The nanobody covered a patch of its target made up of a helical face, the strand edges beside it and a neighbouring polar loop. That target was a DUF1508 domain-containing protein from Pseudomonadaceae, possibly just one domain of it.

Target sequence: MSGWFELKKSSSGTWRVRLKTAEATLLDKGQFDDRAAAEASIALFRENCVHPERYVRRIDSSGKNYFKLRSANRDIITKSHLYDSEPTLDKAIETIMRVGTTQLIKEA

Starting nanobody: QVQLQESGGGLVQAGGSLRLSCAASGRTFDVSLIGWFRQAPGTEREFVAAIDWKYGDTYYADSVKGRFTISIDKAKNTVYLQMNSLKPEDTAVYYCAAIRLKPGGKLKFYWGQGTQVTVSS

A model of the two together, with the target as the first chain:
Amino acid sequence: MSGWFELKKSSSGTWRVRLKTAEATLLDKGQFDDRAAAEASIALFRENCVHPERYVRRIDSSGKNYFKLRSANRDIITKSHLYDSEPTLDKAIETIMRVGTTQLIKEA
Amino acid sequence: QVQLQESGGGLVQAGGSLRLSCAASGRTFDVSLIGWFRQAPGTEREFVAAIDWKYGDTYYADSVKGRFTISIDKAKNTVYLQMNSLKPEDTAVYYCAAIRLKPGGKLKFYWGQGTQVTVSS
Repeated sequence: MSGWFELKKSSSGTWRVRLKTAEATLLDKGQFDDRAAAEASIALFRENCVHPERYVRRIDSSGKNYFKLRSANRDIITKSHLYDSEPTLDKAIETIMRVGTTQLIKEA
Repeated sequence: QVQLQESGGGLVQAGGSLRLSCAASGRTFDVSLIGWFRQAPGTEREFVAAIDWKYGDTYYADSVKGRFTISIDKAKNTVYLQMNSLKPEDTAVYYCAAIRLKPGGKLKFYWGQGTQVTVSS
């Protein structure tokens, strides 16, 4: 399984980053003011996503599971999609740890 | 408000080296990272490198890994970018930025004025 980051500029001029595989979008972050901010976000994500202890698992008010990824200083780097169960969240984290260091960036 | 002043830009021959400095003043206590970015004419600004203000973790764009080194001198509130093996394609205005990580993974940027780096062939 391979992954890639997708960079996309919206009609409003803000940038969006997705981490994708052939089967799923694992991360979807939007509203970066410019391309450089989106690139910095990718660099932060790549460095931190391989550390299992930097994922903080949470449950939202509707009972859905998600994670926050933190840096070493506990700043939040990103928040995940909502998942229906803890096992599906855990599977997503495992996949991200495997593909999230990808060097492939595709501009849409 | 945090304020940033870049220095150290100039003209250098290909293969040469430069060291850029970014002096931070004002409100520095809540800065997460200091980063370097660059913009060549006719292009969008691109990420070069960043350093975690508190813990010193470093981050690099693929195009500069192995050639550029970011470092911090906390006593002087100054971040350095050592640029080695410079190529004409490194020619750009280099900007330093203070970066705050906001809840939800959002980045807020406070930009310096920029310093020109020109690499001649």

Every structure and binding outcome here was computed, and none was measured. Numbering runs sequentially along each chain rather than following an antibody scheme. All substitutions were in the binder, and each variant was compared with the best so far, the working design, which was initially the starting nanobody.

## Variant 1: D57R + G104S

D57R + G104S gave a poorer predicted binder. In CDR2, D57 had only grazed target A72. Arginine packed against it and formed a salt bridge with target E47, but also came close to target R54, where repulsion may have offset the gain. Position 104 in CDR3 brushed target K79 either way, and binder D62 lost its salt bridge to target R46.

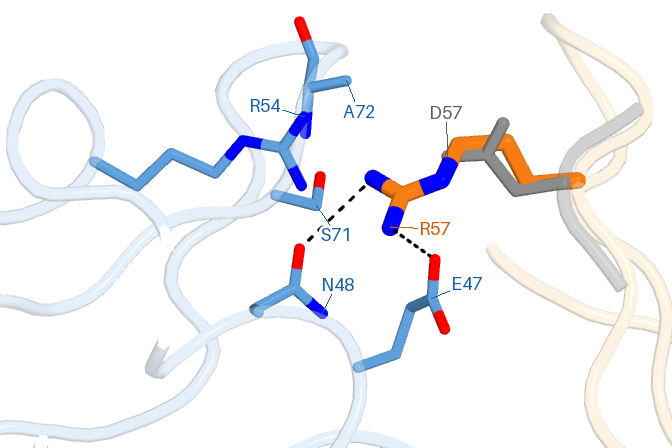
D57R near target E47, R54 and A72, with the old side chain gray, the new one orange and target residues blue. Here and below, any dashes link polar atoms that lie close in one sampled model; the description keeps to bonds found in a majority of the models.

## Variant 2: L101V + L107V

With L101V + L107V, predicted affinity fell sharply. These CDR3 leucines had rested on the target, L101 on L44 and D75, and L107 on F32 and S41. The variant could not be placed reliably. Shortening both may have removed too much nonpolar contact, though their separate effects were unresolved.

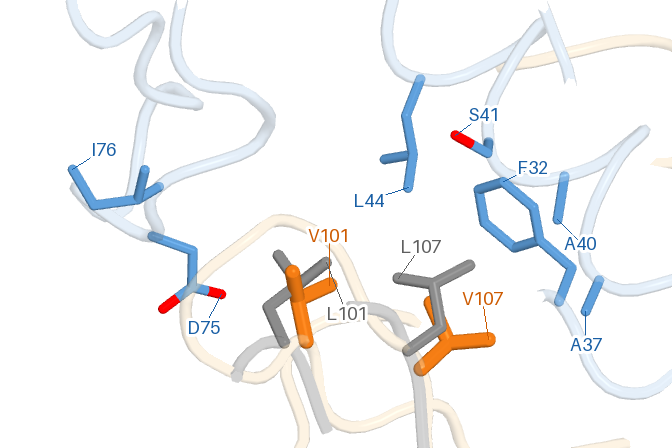
L101V + L107V beside target F32, S41, L44 and D75.

## Variant 3: Y59I + L107V

Y59I + L107V was far inferior by the score. Y59 in CDR2 had lain across A43, L44 and E47 of the target helix. Trimming it along with L107 plausibly weakened two supports at once, but there was no dependable pose to inspect.

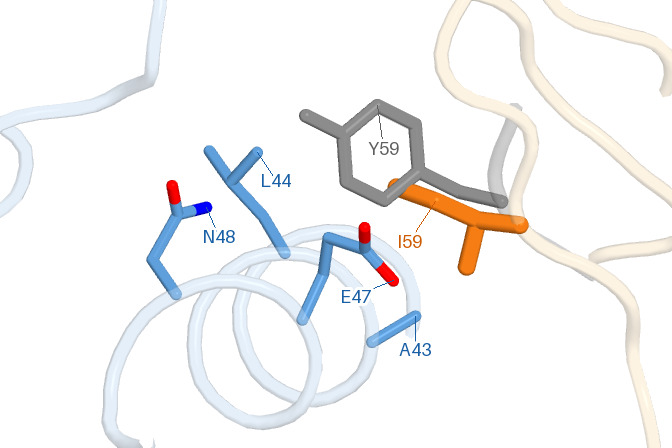
Y59I by target A43, L44 and E47.

## Variant 4: G105W

G105W lowered predicted affinity. This CDR3 glycine had made a backbone hydrogen bond to target K29. Tryptophan lost that bond, instead packing against target L27, K29, F32, F45, I77 and T78 and both packing and hydrogen bonding with target S41. The richer contacts did not explain the decline; perhaps fitting so large a ring strained the loop.

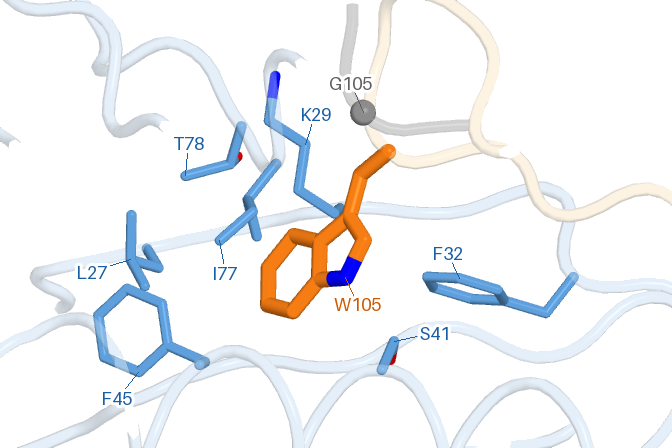
G105W among target L27, K29, F32, S41, F45, I77 and T78.

## Variant 5: D52E + Y59I

The D52E + Y59I variant was a poorer predicted binder. D52 in CDR2 had hydrogen bonded to target N73, whereas the longer glutamate only skimmed that loop. Isoleucine kept the tyrosine's packing partners, but framework E44 lost its salt bridge to target K9. The lost polar contacts offered a likely explanation, without singling out either substitution.

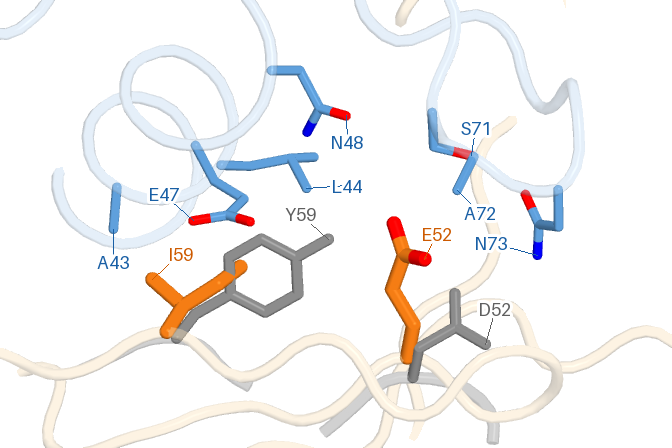
D52E + Y59I near target A43, L44, E47 and N73.

## Variant 6: G104F

G104F left predicted affinity essentially unchanged and was not kept. Phenylalanine packed on target K79, which glycine had scarcely reached. Apparently there was room for a ring here, but little to gain from laying it on a flexible lysine.

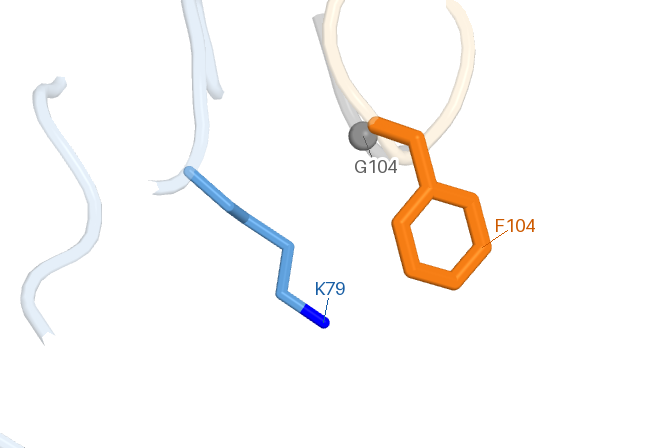
G104F next to target K79.

## Variant 7: Y59P + G104S

Y59P + G104S proved inferior by the score. Proline retained the packing on target A43 but gave up target L44 and E47, and S104 made no lasting contact. Proline offers less surface than tyrosine and constrains the backbone, either of which could have mattered.

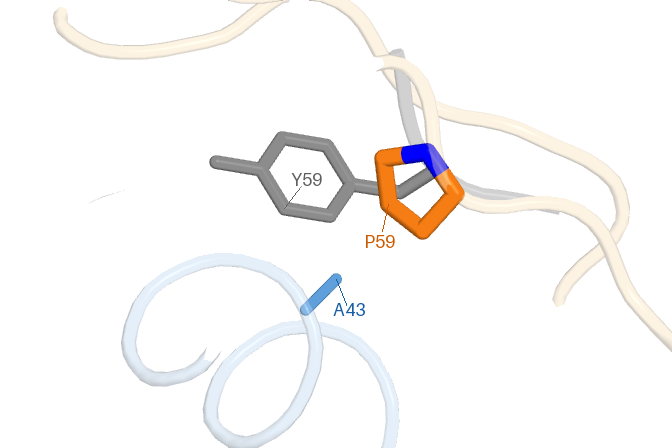
Y59P at target A43, with the old binder laid onto the new pose.

## Variant 8: S32R

Predicted affinity dropped steeply with S32R. The CDR1 serine had hydrogen bonded to target D75. Arginine might seem a natural partner for that aspartate, yet no convincing pose emerged. Its length, or its charge near target R74, may have been the obstacle.

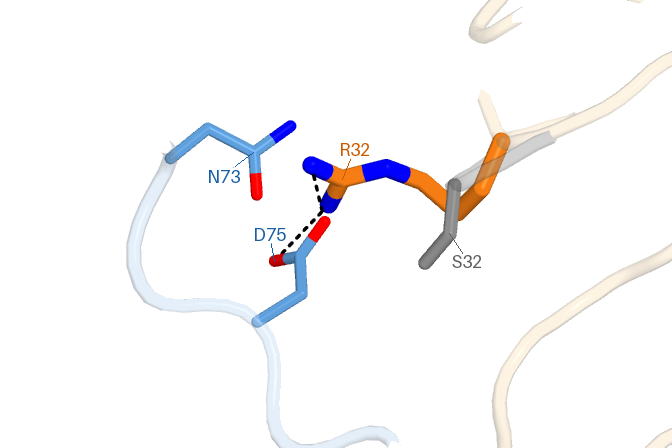
S32R beside target N73 and D75.

## Variant 9: G105S + K108N

G105S + K108N was about level by the score and was not carried forward. Serine traded the backbone bond to target K29 for glancing contacts, while binder L101 gained packing on target I77, perhaps in compensation. Position 108 in CDR3 had no persistent partner before or after.

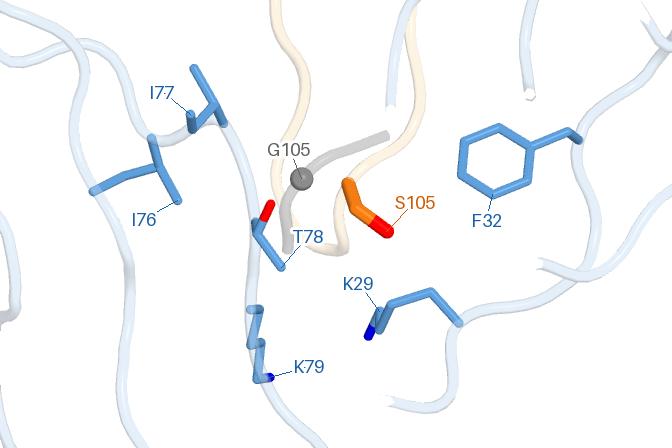
G105S near target K29, F32, I77, T78 and K79.

## Variant 10: S32E + L101I

S32E + L101I produced a poorer predicted binder. Both original residues had touched target D75, with L101 also on target L44, and the new pose was too uncertain to read. A long acid near D75 could have been unfavourable, as could isoleucine's branching close to the backbone.

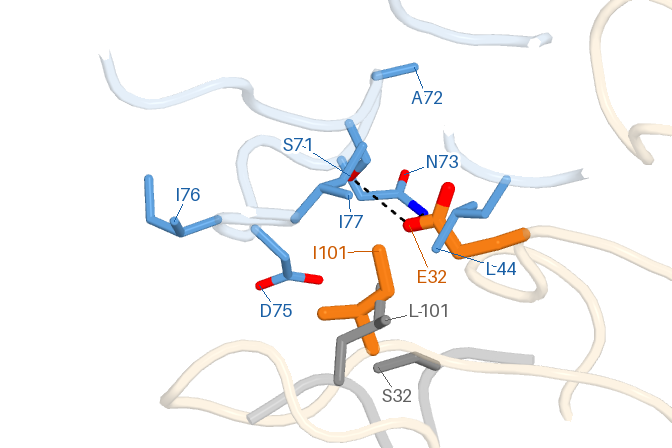
S32E + L101I around target L44, N73 and D75.

## Variant 11: L107I

L107I made no appreciable difference to predicted affinity, so the starting nanobody remained the working design. Isoleucine still packed on target S41 but no longer on target F32, suggesting that this site tolerated some change in aliphatic shape.

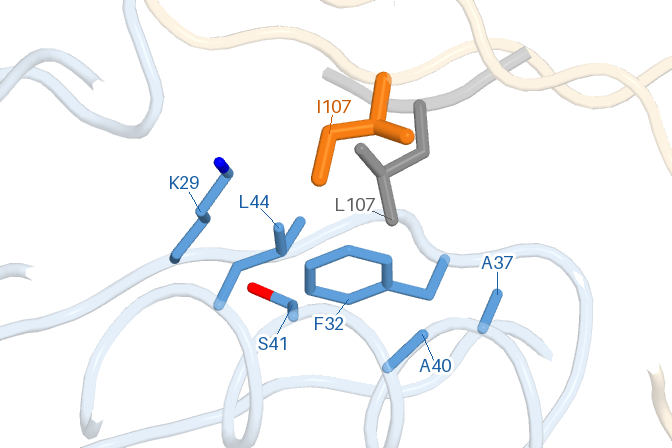
L107I facing target F32, A37, A40 and S41.

## Variant 12: F109L

F109L was a better predicted binder and became the working design. At the end of CDR3, phenylalanine had packed on target A37, and leucine covered both A36 and A37. In the framework, W111 gained packing on target A36, D62 on target Q103, and E44 on target R35 in place of its salt bridge to K9. Binder F47 and Y59 lost target A40 and A43, respectively. The smaller side chain probably let the binder settle more snugly on this alanine-rich end of the helix.

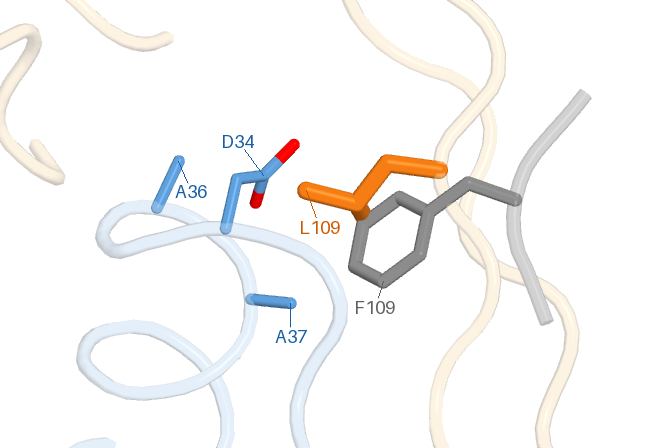
F109L against target D34, A36 and A37.

## Variant 13: S32D + L107V

Predicted affinity rose with S32D + L107V, and both substitutions entered the working design. S32 had by now lost steady contact, whereas aspartate engaged target R74 through packing, a salt bridge and a backbone hydrogen bond. Binder D52 switched from target N73 to R74 too. Valine packed on target F32, A37 and S41, where leucine had lately touched A40 and S41. Either substitution could have helped, and valine's presence in variants 2 and 3 suggested that its effect depended on its surroundings.

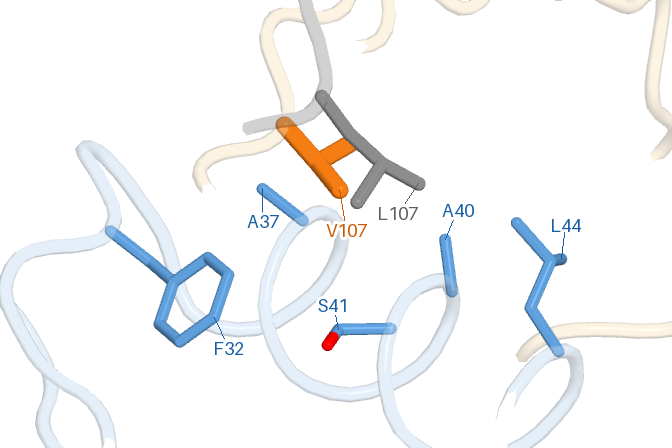
L107V among target F32, A37, A40, S41 and L44.

## Variant 14: D30G + D57R

D30G + D57R was a much poorer predicted binder. D57 had been hydrogen bonding to target S71 and N73, while arginine merely brushed target E47, V50 and T101. Position 30 in CDR1 had little contact in either form. The binder shifted and its D32 lost hold of target R74, suggesting that the polar network along the target loop had come apart.

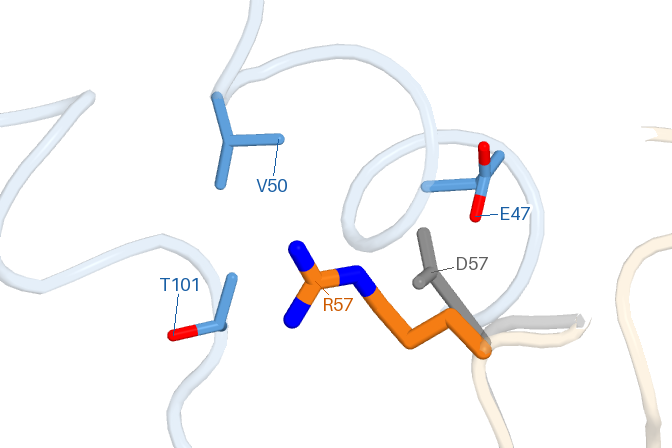
D57R near target E47, V50 and T101, with the old binder laid onto the new pose.

## Variant 15: D32N + Y55G

D32N + Y55G was superior by the score and became the working design. Asparagine exchanged the contacts with target R74 for a hydrogen bond to target D75, which suits a neutral amide better than another acid. In CDR2, Y55 had packed on target N73 and R74, and glycine instead made a backbone hydrogen bond to N73. Binder D52 regained target N73, binder D57 formed a salt bridge with target R54, and binder L101 moved from target L44 to D75. Removing the ring may have let CDR2 approach more closely, though neither substitution was tested alone.

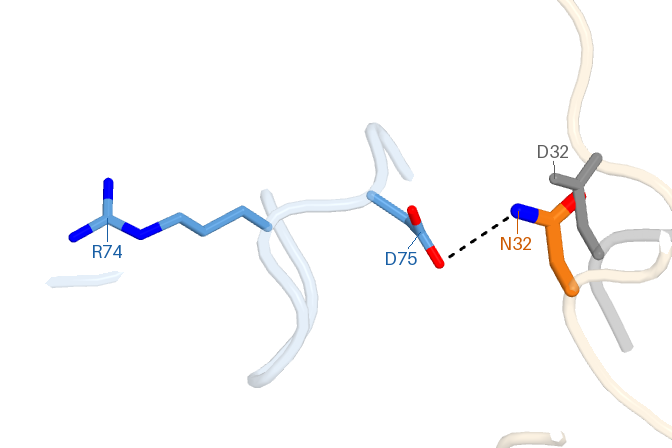
D32N beside target R74 and D75.

## Variant 16: T58S + Y59L

T58S + Y59L brought a large fall in predicted affinity. Position 58 in CDR2 lost only a faint contact with target E47. Y59 had packed on target L44 and E47 and hydrogen bonded to target N48, whereas leucine lay on target A43 and R46 in a shifted pose. Binder N32, D52 and G55 all lost their hydrogen bonds to the target loop, so the tyrosine may have been holding the binder in register.

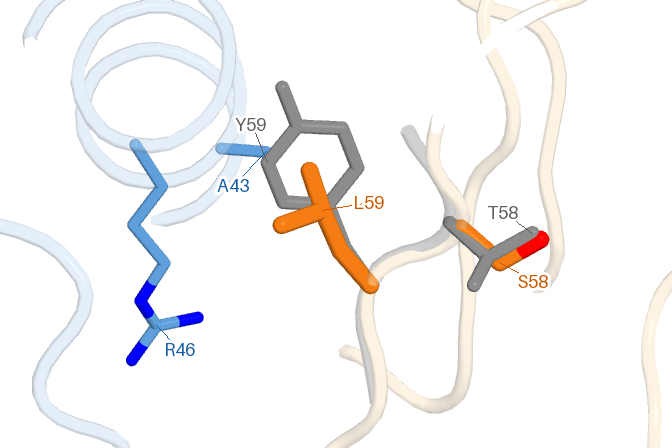
T58S + Y59L near target A43 and R46, with the old binder laid onto the new pose.

## Variant 17: D57R + L101I

By the score, D57R + L101I was far inferior. Arginine turned the salt bridge with target R54 into an encounter between positive charges, a plausible source of the loss. Isoleucine packed on target L44 and I77 instead of D75, and the backbone bond from binder G55 to target N73 disappeared.

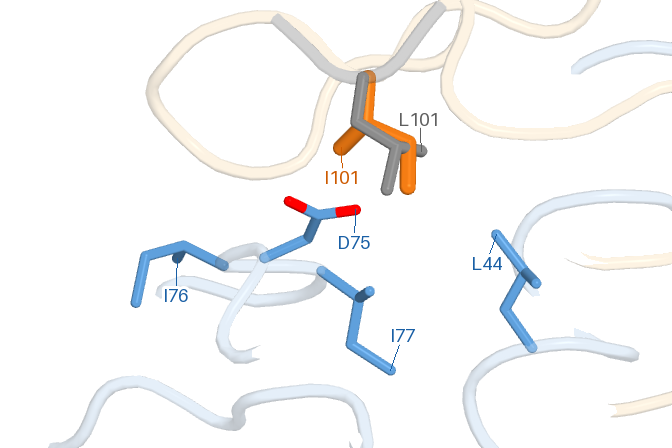
L101I among target L44, D75, I76 and I77.

## Variant 18: Y59S + L101I

Predicted affinity fell with Y59S + L101I. Serine packed on target A43 and E47 and hydrogen bonded to target R46 and E47, but lost the tyrosine's contacts with L44 and N48. Isoleucine kept target D75 and added L44. The pose slid, and binder D52 and G55 let go of target N73, so the new bonds apparently did not make up for the old arrangement.

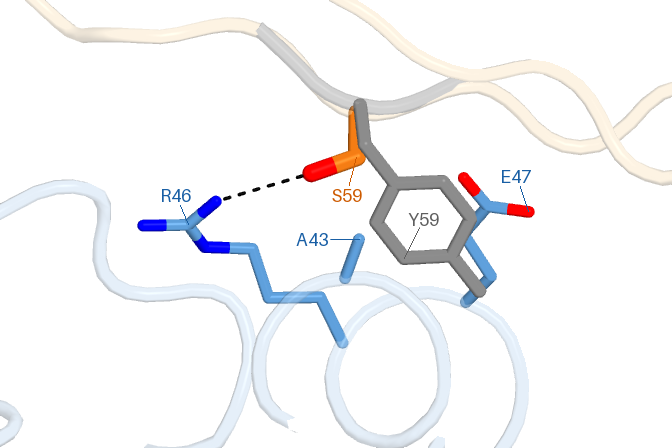
Y59S by target A43, R46 and E47, with the old binder laid onto the new pose.

## Variant 19: L101G

L101G gave a far poorer predicted binder. Leucine had packed on target D75, while glycine hardly reached target L44 and I77. Binder G55, D57 and Y59 also lost their polar links to target N73, R54 and N48, respectively. Since this was a lone substitution, the leucine seemed to brace the interface well beyond its own contact.

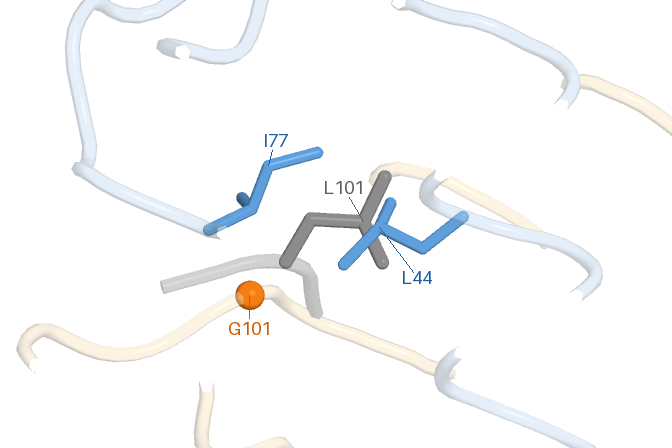
L101G near target L44 and I77, with the old binder laid onto the new pose.

## The final design and the target's preferences

The best design was variant 15, which differed from the start by S32N + Y55G + L107V + F109L. It was a far better predicted binder than the starting nanobody, with a confidently modelled interface.

Final nanobody: QVQLQESGGGLVQAGGSLRLSCAASGRTFDVNLIGWFRQAPGTEREFVAAIDWKGGDTYYADSVKGRFTISIDKAKNTVYLQMNSLKPEDTAVYYCAAIRLKPGGKVKLYWGQGTQVTVSS

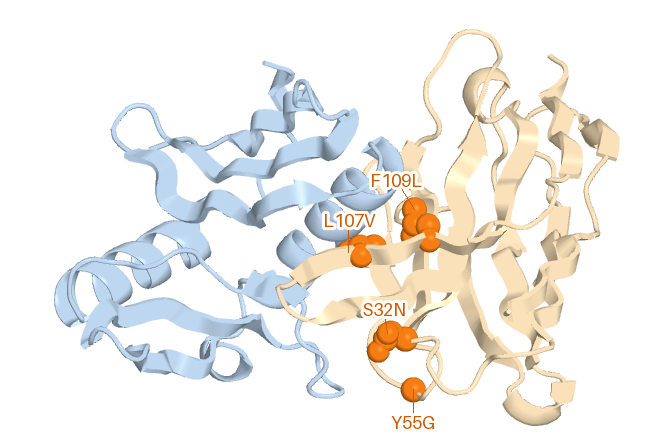
The whole final complex, with the target pale blue, the binder pale orange and side chains that differ from the start as orange spheres.

Along the target helix, the predictions favoured close nonpolar packing. That meant leucine at binder 109 over target A36 and A37, flanked by framework F37, F47 and W111, and a modest aliphatic residue at 107 against target F32 and S41. Further along, they favoured tyrosine at 59, which covered target L44 and E47 while hydrogen bonding to N48.

At the target loop, they favoured compact polar partners: binder N32 for target D75, binder D52 and the G55 backbone for target N73, and binder D57 for nearby target R54. Leucine at 101 appeared to support this arrangement, while position 104 offered little.

The predictions argued against long side chains at 32, tryptophan at 105 and stripping the side chain from 101. Every variant with arginine at 57 or without tyrosine at 59 also fared worse, though each carried a second substitution. Overall, they favoured side chains that let the binder meet helix and loop together over ones that merely added local contacts.